Mutating a minibinder against the fumarate and nitrate reduction regulatory protein

The starting design is an 81-residue minibinder that lays a strand, a loop and its third helix against the fumarate and nitrate reduction regulatory protein from Bacteroidota. All structures and changes in binding described here are computed predictions, not laboratory measurements.

Target sequence: MAFDHVENADCAHCAKRFTNVFCNAQYDIMEEVNTEKICSSYKKGELIFKEGSRPHGVYCVNYGKIKLSKMGDDGKEQIIRLVKAGDPLGYRALLSGDGYSSSAMAIEDSGVCFIPKELFLGILQKDSILSLEMMKLLSDD

Starting binder: PSAFDELLKVFEKYLKEKGKSEETIKKYLRWAEEYRDELGVRRDPETGKFSIKPQGIDNDDDEFDHFIYYLHLAIKEHNNQ

Modelled complex:
């Protein structure tokens, strides 16, 4: 059985990515993220979330690699993006209120942390700098 | 008992301690059971800590987000013991 515990020092890795563009404000945000998340291990080929499903929180990749993909009309998979350690995952669908536009799947053994919607939105309300950076991420896509 | 059944006991206890109504507790426990397979509950046998891997959940009820929130808090409280 793979170890499901991912609370090691690399939880700060996820927090740094969430606050990376806010270099001077990240410690308090980092601590809150590390305190509130629940982390799981995913084996290669395991799904984190499926295209069309309703989001109930946001994910952060602690280690490993995740692919975002969409099923085309011809039944062929289209890889949209690769997501690496430190990157947020699934925040667009959560903030927009739409279902996921793509599926997320581990392409190697990965640790991925989950933060429920109410906790994530509460963190954003507490940190206006993080909220502005999330707006910038959404506008750049 | 399965990791899921153990988590249900933890969750029910948590909801009672938070003063949730019997109606709310029944509703949230019913949702946990309804989505048993989608919640992806696991327990580390060495630490006893729970984790969830929610996926494929298609529930539009506004209170469903509150259910997920309180489930997360119950897990967090248990894991911090």
């Amino acid at each position: 059985m793979a170890f499901d515990h991912v609370e090691n020092a690399d939880c700060a890795h996820c927090a740094k990515r969430f606050t990376n563009v806010f270099c001077n404000a990240q410690y308090d945000i980092m601590e809150e993220v590390n305190t509130e998340k629940i982390c799981s291990s995913y084996k290669k080929g395991e799904l984190i979330f499926k295209e069309g499903s309703r989001p109930h929180g946001v994910y952060c990749v602690n280690y490993g690699k995740i692919k975002l993909s969409k099923m085309g009309d011809d039944g062929k998979e289209q890889i949209i993006r690769l997501v690496k350690a430190g990157d947020p995952l699934g925040y667009r669908a959560l903030l927009s209120g739409d279902g996921y536009s793509s599926s997320a799947m581990a392409i190697e053994d990965s640790g991925v942390c989950f933060i429920p919607k109410e906790l994530f939105l509460g963190i954003l309300q507490k940190d206006s700098i993080l909220s502005l950076e999330m707006m910038k991420l959404l506008s750049d896509d | 008992p399965s990791a899921f059944d153990e988590l249900l006991k933890v969750f029910e206890k948590y909801l009672k301690e938070k003063g949730k109504s019997e109606e709310t507790i029944k509703k949230y426990l019913r949702w946990a059971e309804e989505y048993r397979d989608e919640l992806g509950v696991r327990r580390d046998p060495e630490t006893g800590k729970f984790s969830i891997k929610p996926q494929g959940i298609d529930n539009d009820d506004d209170e469903f987000d509150h259910f997920i929130y309180y489930l997360h808090l119950a897990i967090k409280e248990h894991n911090n013991q």

The binder's second strand runs beside target S40, and binder K53 forms a salt bridge with target E46. The loop continues past target L47 and R54. On the third helix, binder D65 meets target R54, H56 and K117, binder I68 rests against target F114, and binder H72 and I75 cover target I38. All mutations are in the binder, and each variant is compared with the baseline, the best design so far.

Q55L with D60N leaves predicted affinity about level. Leucine extends the contact at 55 from target L47 to I48, while N60 loses a backbone hydrogen bond to target R54. New backbone bonds appear elsewhere in the loop, so gains and losses may cancel. Neither mutation is kept.

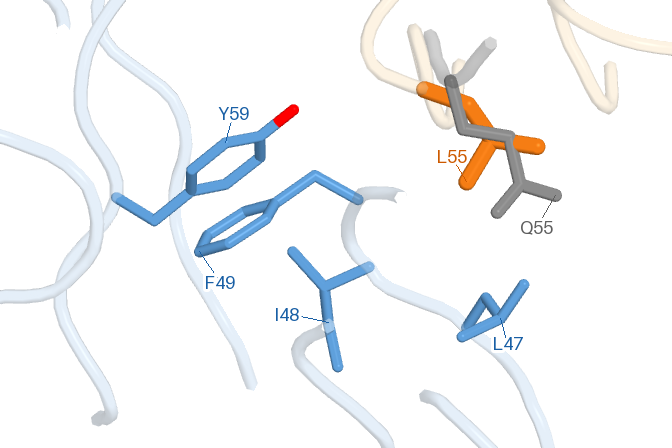
Q55L beside target L47, I48, F49 and Y59, with the old side chain gray, the new one orange and target residues blue. The close-ups each come from a single predicted structure, whose polar contacts are dashed; the text counts only contacts that most of the models share.

The variant carrying D44T, D65N, I75L and K76W comes out behind in the prediction. It cannot be placed reliably, so its contacts are unknown. Asparagine removes the charge that paired D65 with target R54 and K117, a plausible cost, though a bulky tryptophan near target T35 and E36 could also matter.

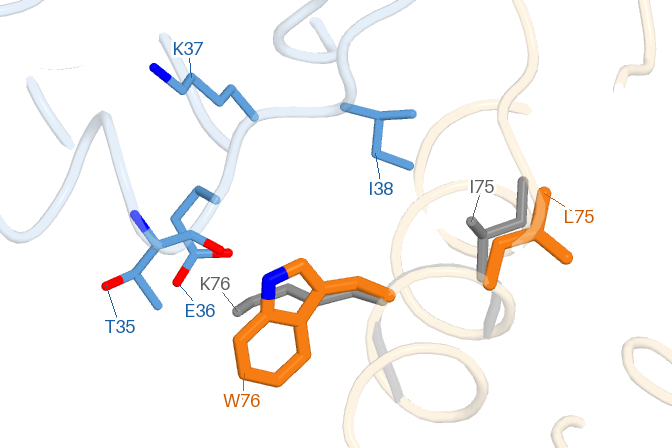
K76W and I75L laid onto the earlier pose, near target T35, E36, K37 and I38.

Together, Q55I and I57E are expected to hurt. In the baseline, Q55 lies against target L47 and I57 grazes target R54 and H56. The variant has no dependable bound arrangement, so contacts cannot explain the loss.

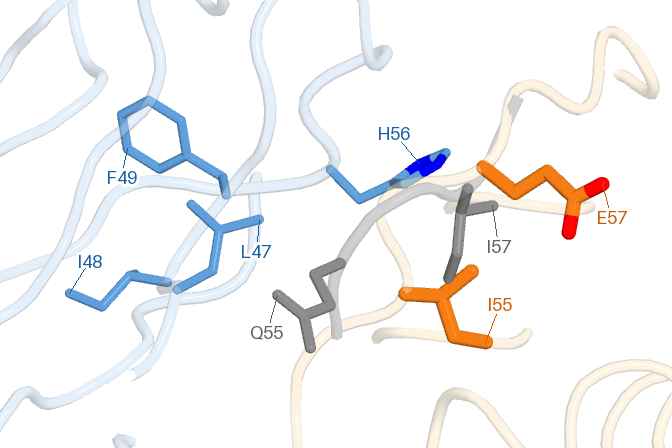
I57E and Q55I with target L47, I48, F49 and H56.

I52M and K76Q make little difference to predicted binding and are not retained. M52 trades a backbone hydrogen bond to target S40 for contact with target F114. Q76 preserves the hydrogen bond to the backbone of target T35, suggesting that this bond needs no positive charge.

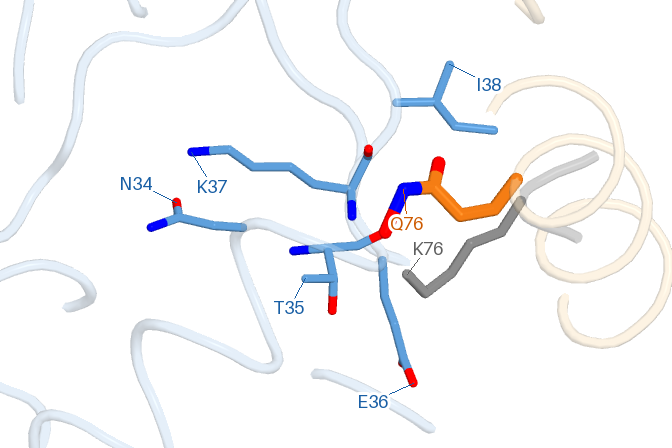
K76Q alongside the target segment from N34 to I38.

With S51T and Q55F, predicted affinity rises. Glutamine reached only target L47, whereas phenylalanine spreads across target L47, I48, F49 and K50. A broad nonpolar ring suits this largely hydrophobic stretch and is the likelier contributor, since T51 makes only glancing contact, but the two are not tested separately. Binder I57 also gains a backbone hydrogen bond to target H56, while binder R42 loses its salt bridge to target E46. This variant becomes the baseline.

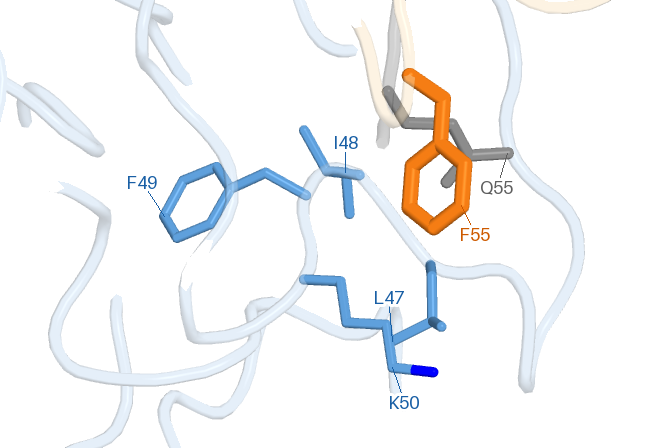
Q55F beside target L47, I48, F49 and K50.

Combining I57Q, D60K, H72K and L73Q makes the design far less likely to bind, by the model. No trustworthy pose emerges. Previously, I57 lay against target H56, and H72 against target K37, I38 and P116. The new lysines might be repelled by target R54 and K37, and glutamine may replace the nonpolar I57 poorly.

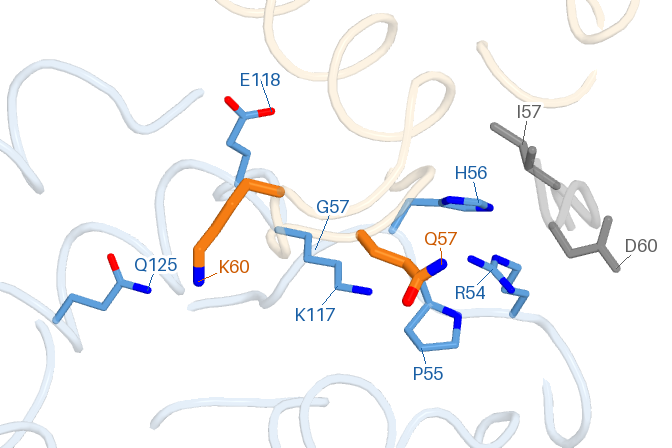
I57Q and D60K laid onto the earlier pose, with target residues including R54, H56, K117 and E118.

E38Q and H66K come out ahead in the prediction, and both carry forward. Binder position 38 has no persistent target contact before or after. K66 only brushes target E118, where histidine made a hydrogen bond. Attraction between lysine and glutamate could contribute, but the contacts do not explain the gain.

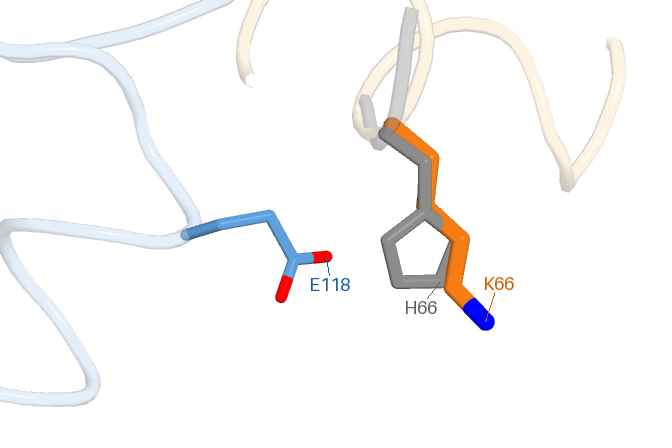
H66K near target E118.

Predicted affinity falls sharply with F55Q, D65H, Y69K and K76Q. The variant's placement is uncertain, but it gives up the ring covering target L47 through K50, the acid paired with target K117, and the tyrosine against target E118 and L119. Any of these could be costly. K76Q is less suspect, having appeared in a neutral variant.

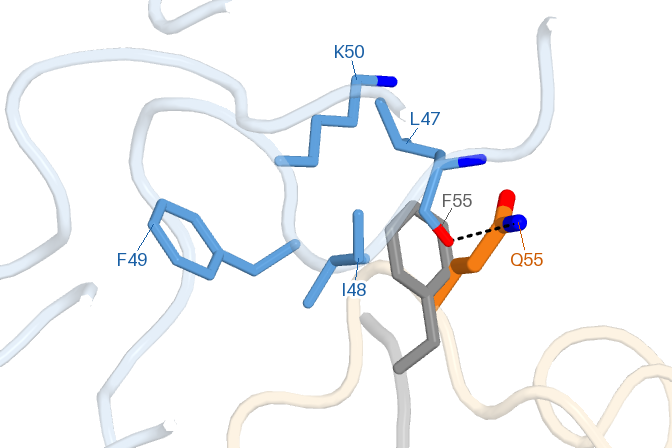
F55Q with target L47, I48, F49 and K50.

The F55L and I75E variant is expected to be a much weaker binder. Leucine still reaches target L47, F49 and K50 but loses I48, and E75 nearly lets go of target I38. Reduced coverage of one hydrophobic patch and a charge beside another probably both count against it.

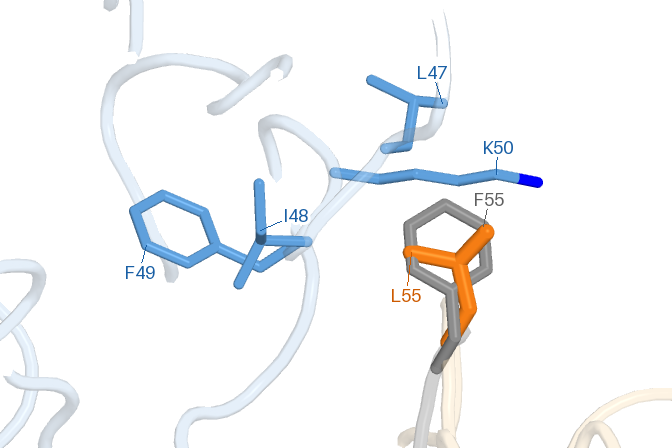
F55L next to target L47, I48, F49 and K50.

I57Y paired with H72Q lands far behind in the prediction, without a reliable pose. The baseline has I57 against target H56, and H72 bonded to the backbone of target E36 while touching target I38 and P116. Tyrosine may be too bulky for the loop, but its effect cannot be separated from the helix mutation.

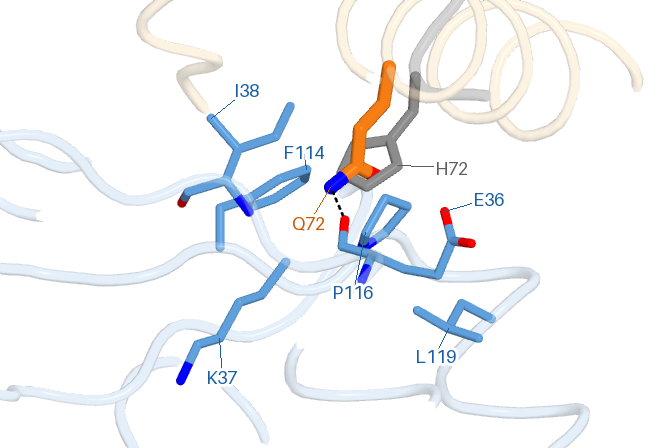
H72Q among target E36, K37, I38, F114, P116 and L119.

I57W and D65E are expected to hurt considerably. Tryptophan still touches target H56, but the backbone hydrogen bond at 57 shifts to target R54. E65 retains the salt bridge to target K117 and loses its hydrogen bond to target H56. Both bonds to that histidine disappear, suggesting that geometry matters here even when charge is conserved.

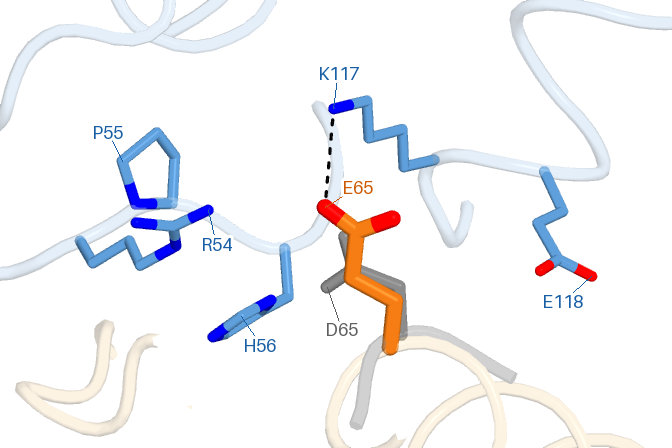
D65E with target R54, P55, H56, K117 and E118.

With F50L and P54K, the design is much less likely to bind, by the model. Binder position 50 makes no lasting target contact in either form. P54 sat against target F114, whereas lysine merely skims target I48, and binder I57 no longer nestles against target H56. Proline may both supply nonpolar contact and shape the loop, although F50L could disturb the binder's own fold.

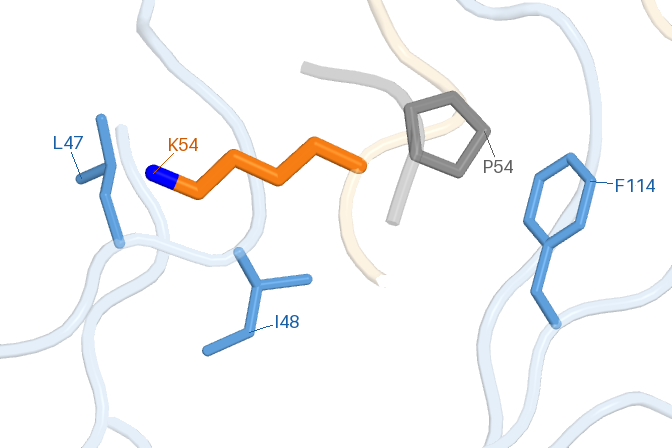
P54K near target L47, I48 and F114.

K53E and I68E bring a large fall in predicted affinity. The salt bridge from K53 to target E46 gives way to two neighboring negative charges, and E68 loses the contact isoleucine had with target F114. The binder adopts a different pose, consistent with acids suiting neither site.

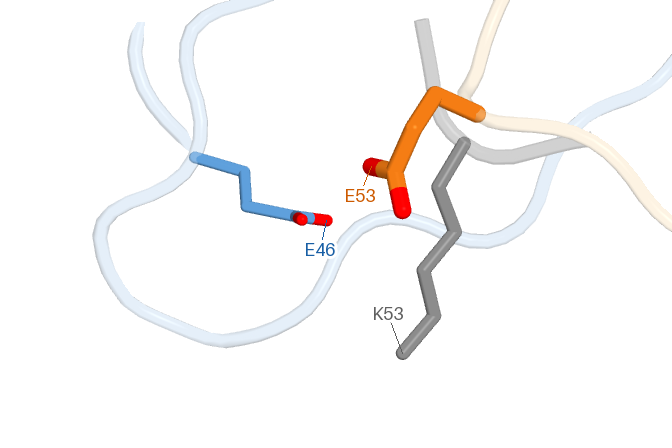
K53E near target E46, with the old binder laid onto the new pose.

The combination of D5E, E6I, G56A and H72A is expected to help. Binder positions 5 and 6 have no steady target contact, and A56, like glycine, only grazes target S53. A72 keeps contact with target I38 but sheds histidine's other interactions. Meanwhile, binder T51 gains hydrogen bonds to target S40 and the backbone of target C39, and binder K66 settles against target E118. The smaller residue at 72 may let the strand seat better, though no mutation is isolated. All four enter the baseline.

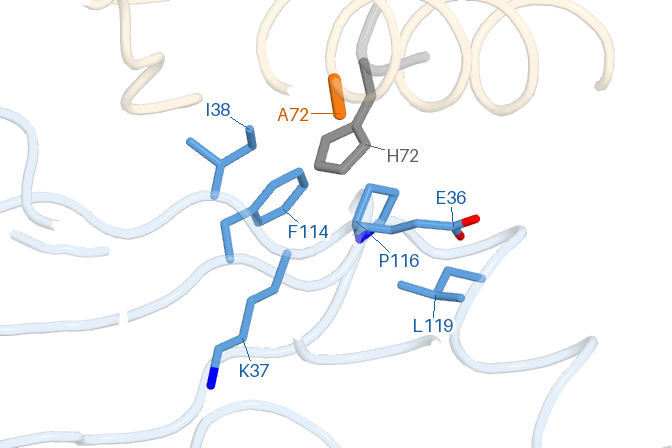
H72A among target E36, K37, I38, F114, P116 and L119.

I52L with F55Q comes out far behind in the prediction. Glutamine makes only faint contact with the patch phenylalanine covered. L52 reaches target I38 and F114, but its backbone bond to target S40 is gone, as are the hydrogen bonds from binder T51. The result fits a preference for the ring at 55, with a displaced strand as another possible cause.

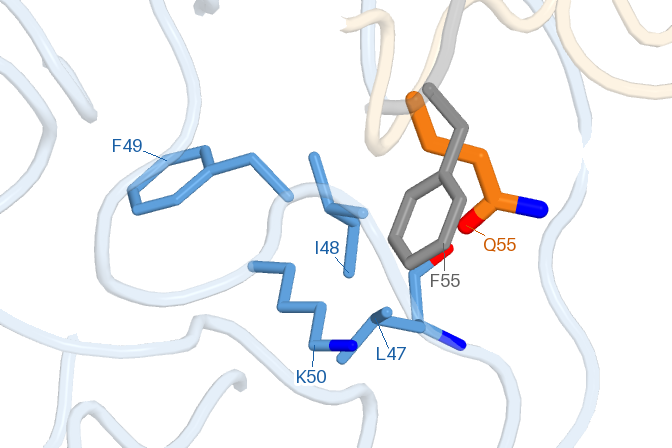
F55Q beside target L47, I48, F49 and K50.

D65R and A72H yield a much weaker predicted binder. Arginine puts a positive charge next to target K117, where aspartate formed a salt bridge. H72 recovers its bond to the backbone of target E36 and its contact with target P116, yet binder T51 loses its hydrogen bonds. Repulsion and poorer strand seating may outweigh the added contacts.

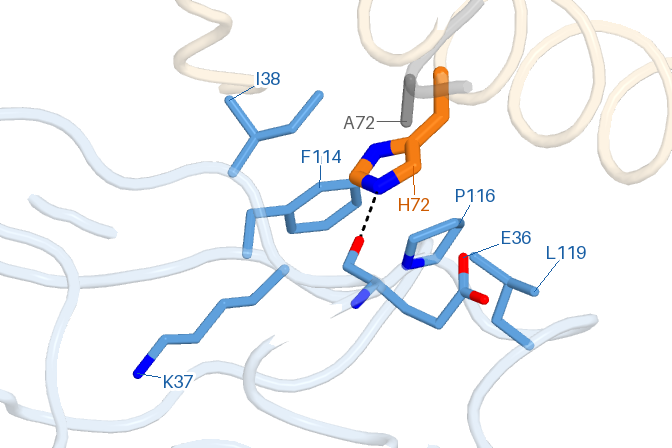
A72H with target E36, K37, I38, F114, P116 and L119.

Predicted affinity drops steeply with P54I and K66H. Isoleucine maintains contact with target F114 but lacks the backbone hydrogen bond P54 made to target Y59. H66 bonds to target E118, while binder T51 loses its hydrogen bonds and binder D65 its bond to target H56. Hydrophobicity alone may not replace proline's shape, although reversing H66K could also contribute.

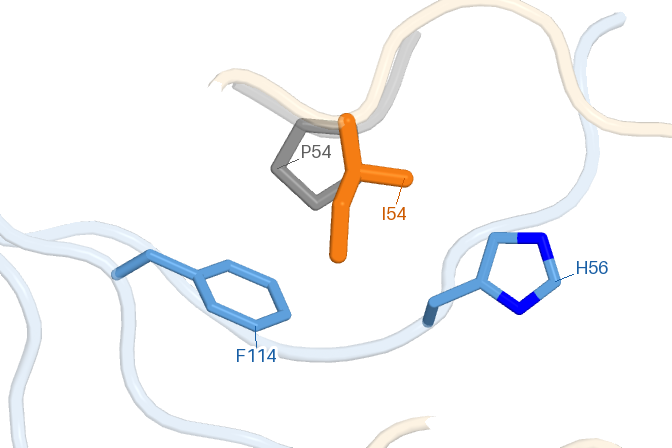
P54I beside target H56 and F114.

The best design overall carries D5E, E6I, E38Q, S51T, Q55F, G56A, H66K and H72A. It is expected to be a much stronger binder than the starting design, and its interface is predicted with confidence.

Final binder: PSAFEILLKVFEKYLKEKGKSEETIKKYLRWAEEYRDQLGVRRDPETGKFTIKPFAIDNDDDEFDKFIYYLALAIKEHNNQ

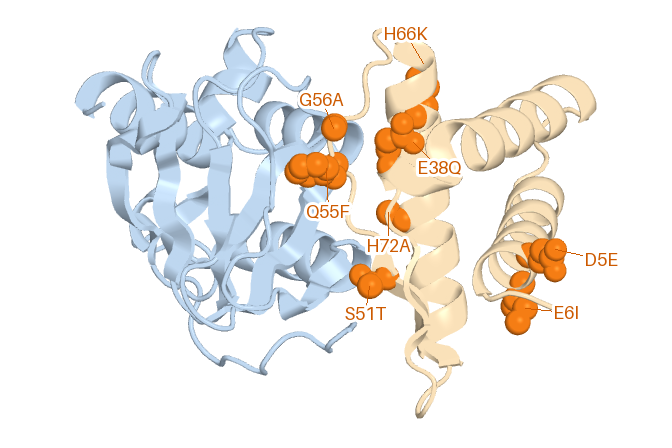
The final complex, with the target pale blue, the binder pale orange and side chains that differ from the start as orange spheres.

The predictions favor a binder whose strand hydrogen-bonds to target C39 and S40, as T51 and I52 do, followed by a closely fitted loop. That loop does best with a positive K53 facing target E46, proline at 54 against target F114, phenylalanine at 55 across target L47 through K50, and isoleucine at 57 beside target H56. On the third helix, the favored pattern is a short acid at 65 for target H56 and K117, lysine at 66 near target E118, and tyrosine at 69 over target P116 and L119. Nonpolar binder residues complete the face, with I68 against target F114, and I75 and a small A72 against target I38.

The predictions disfavor like charges opposite target E46 or K117, acids against the hydrophobic patches, polar or large aromatic replacements at binder 57, and loss of binder P54 or F55. Because every variant combines mutations, these preferences are inferences, best supported where several variants agree, as at binder positions 55, 57 and 65.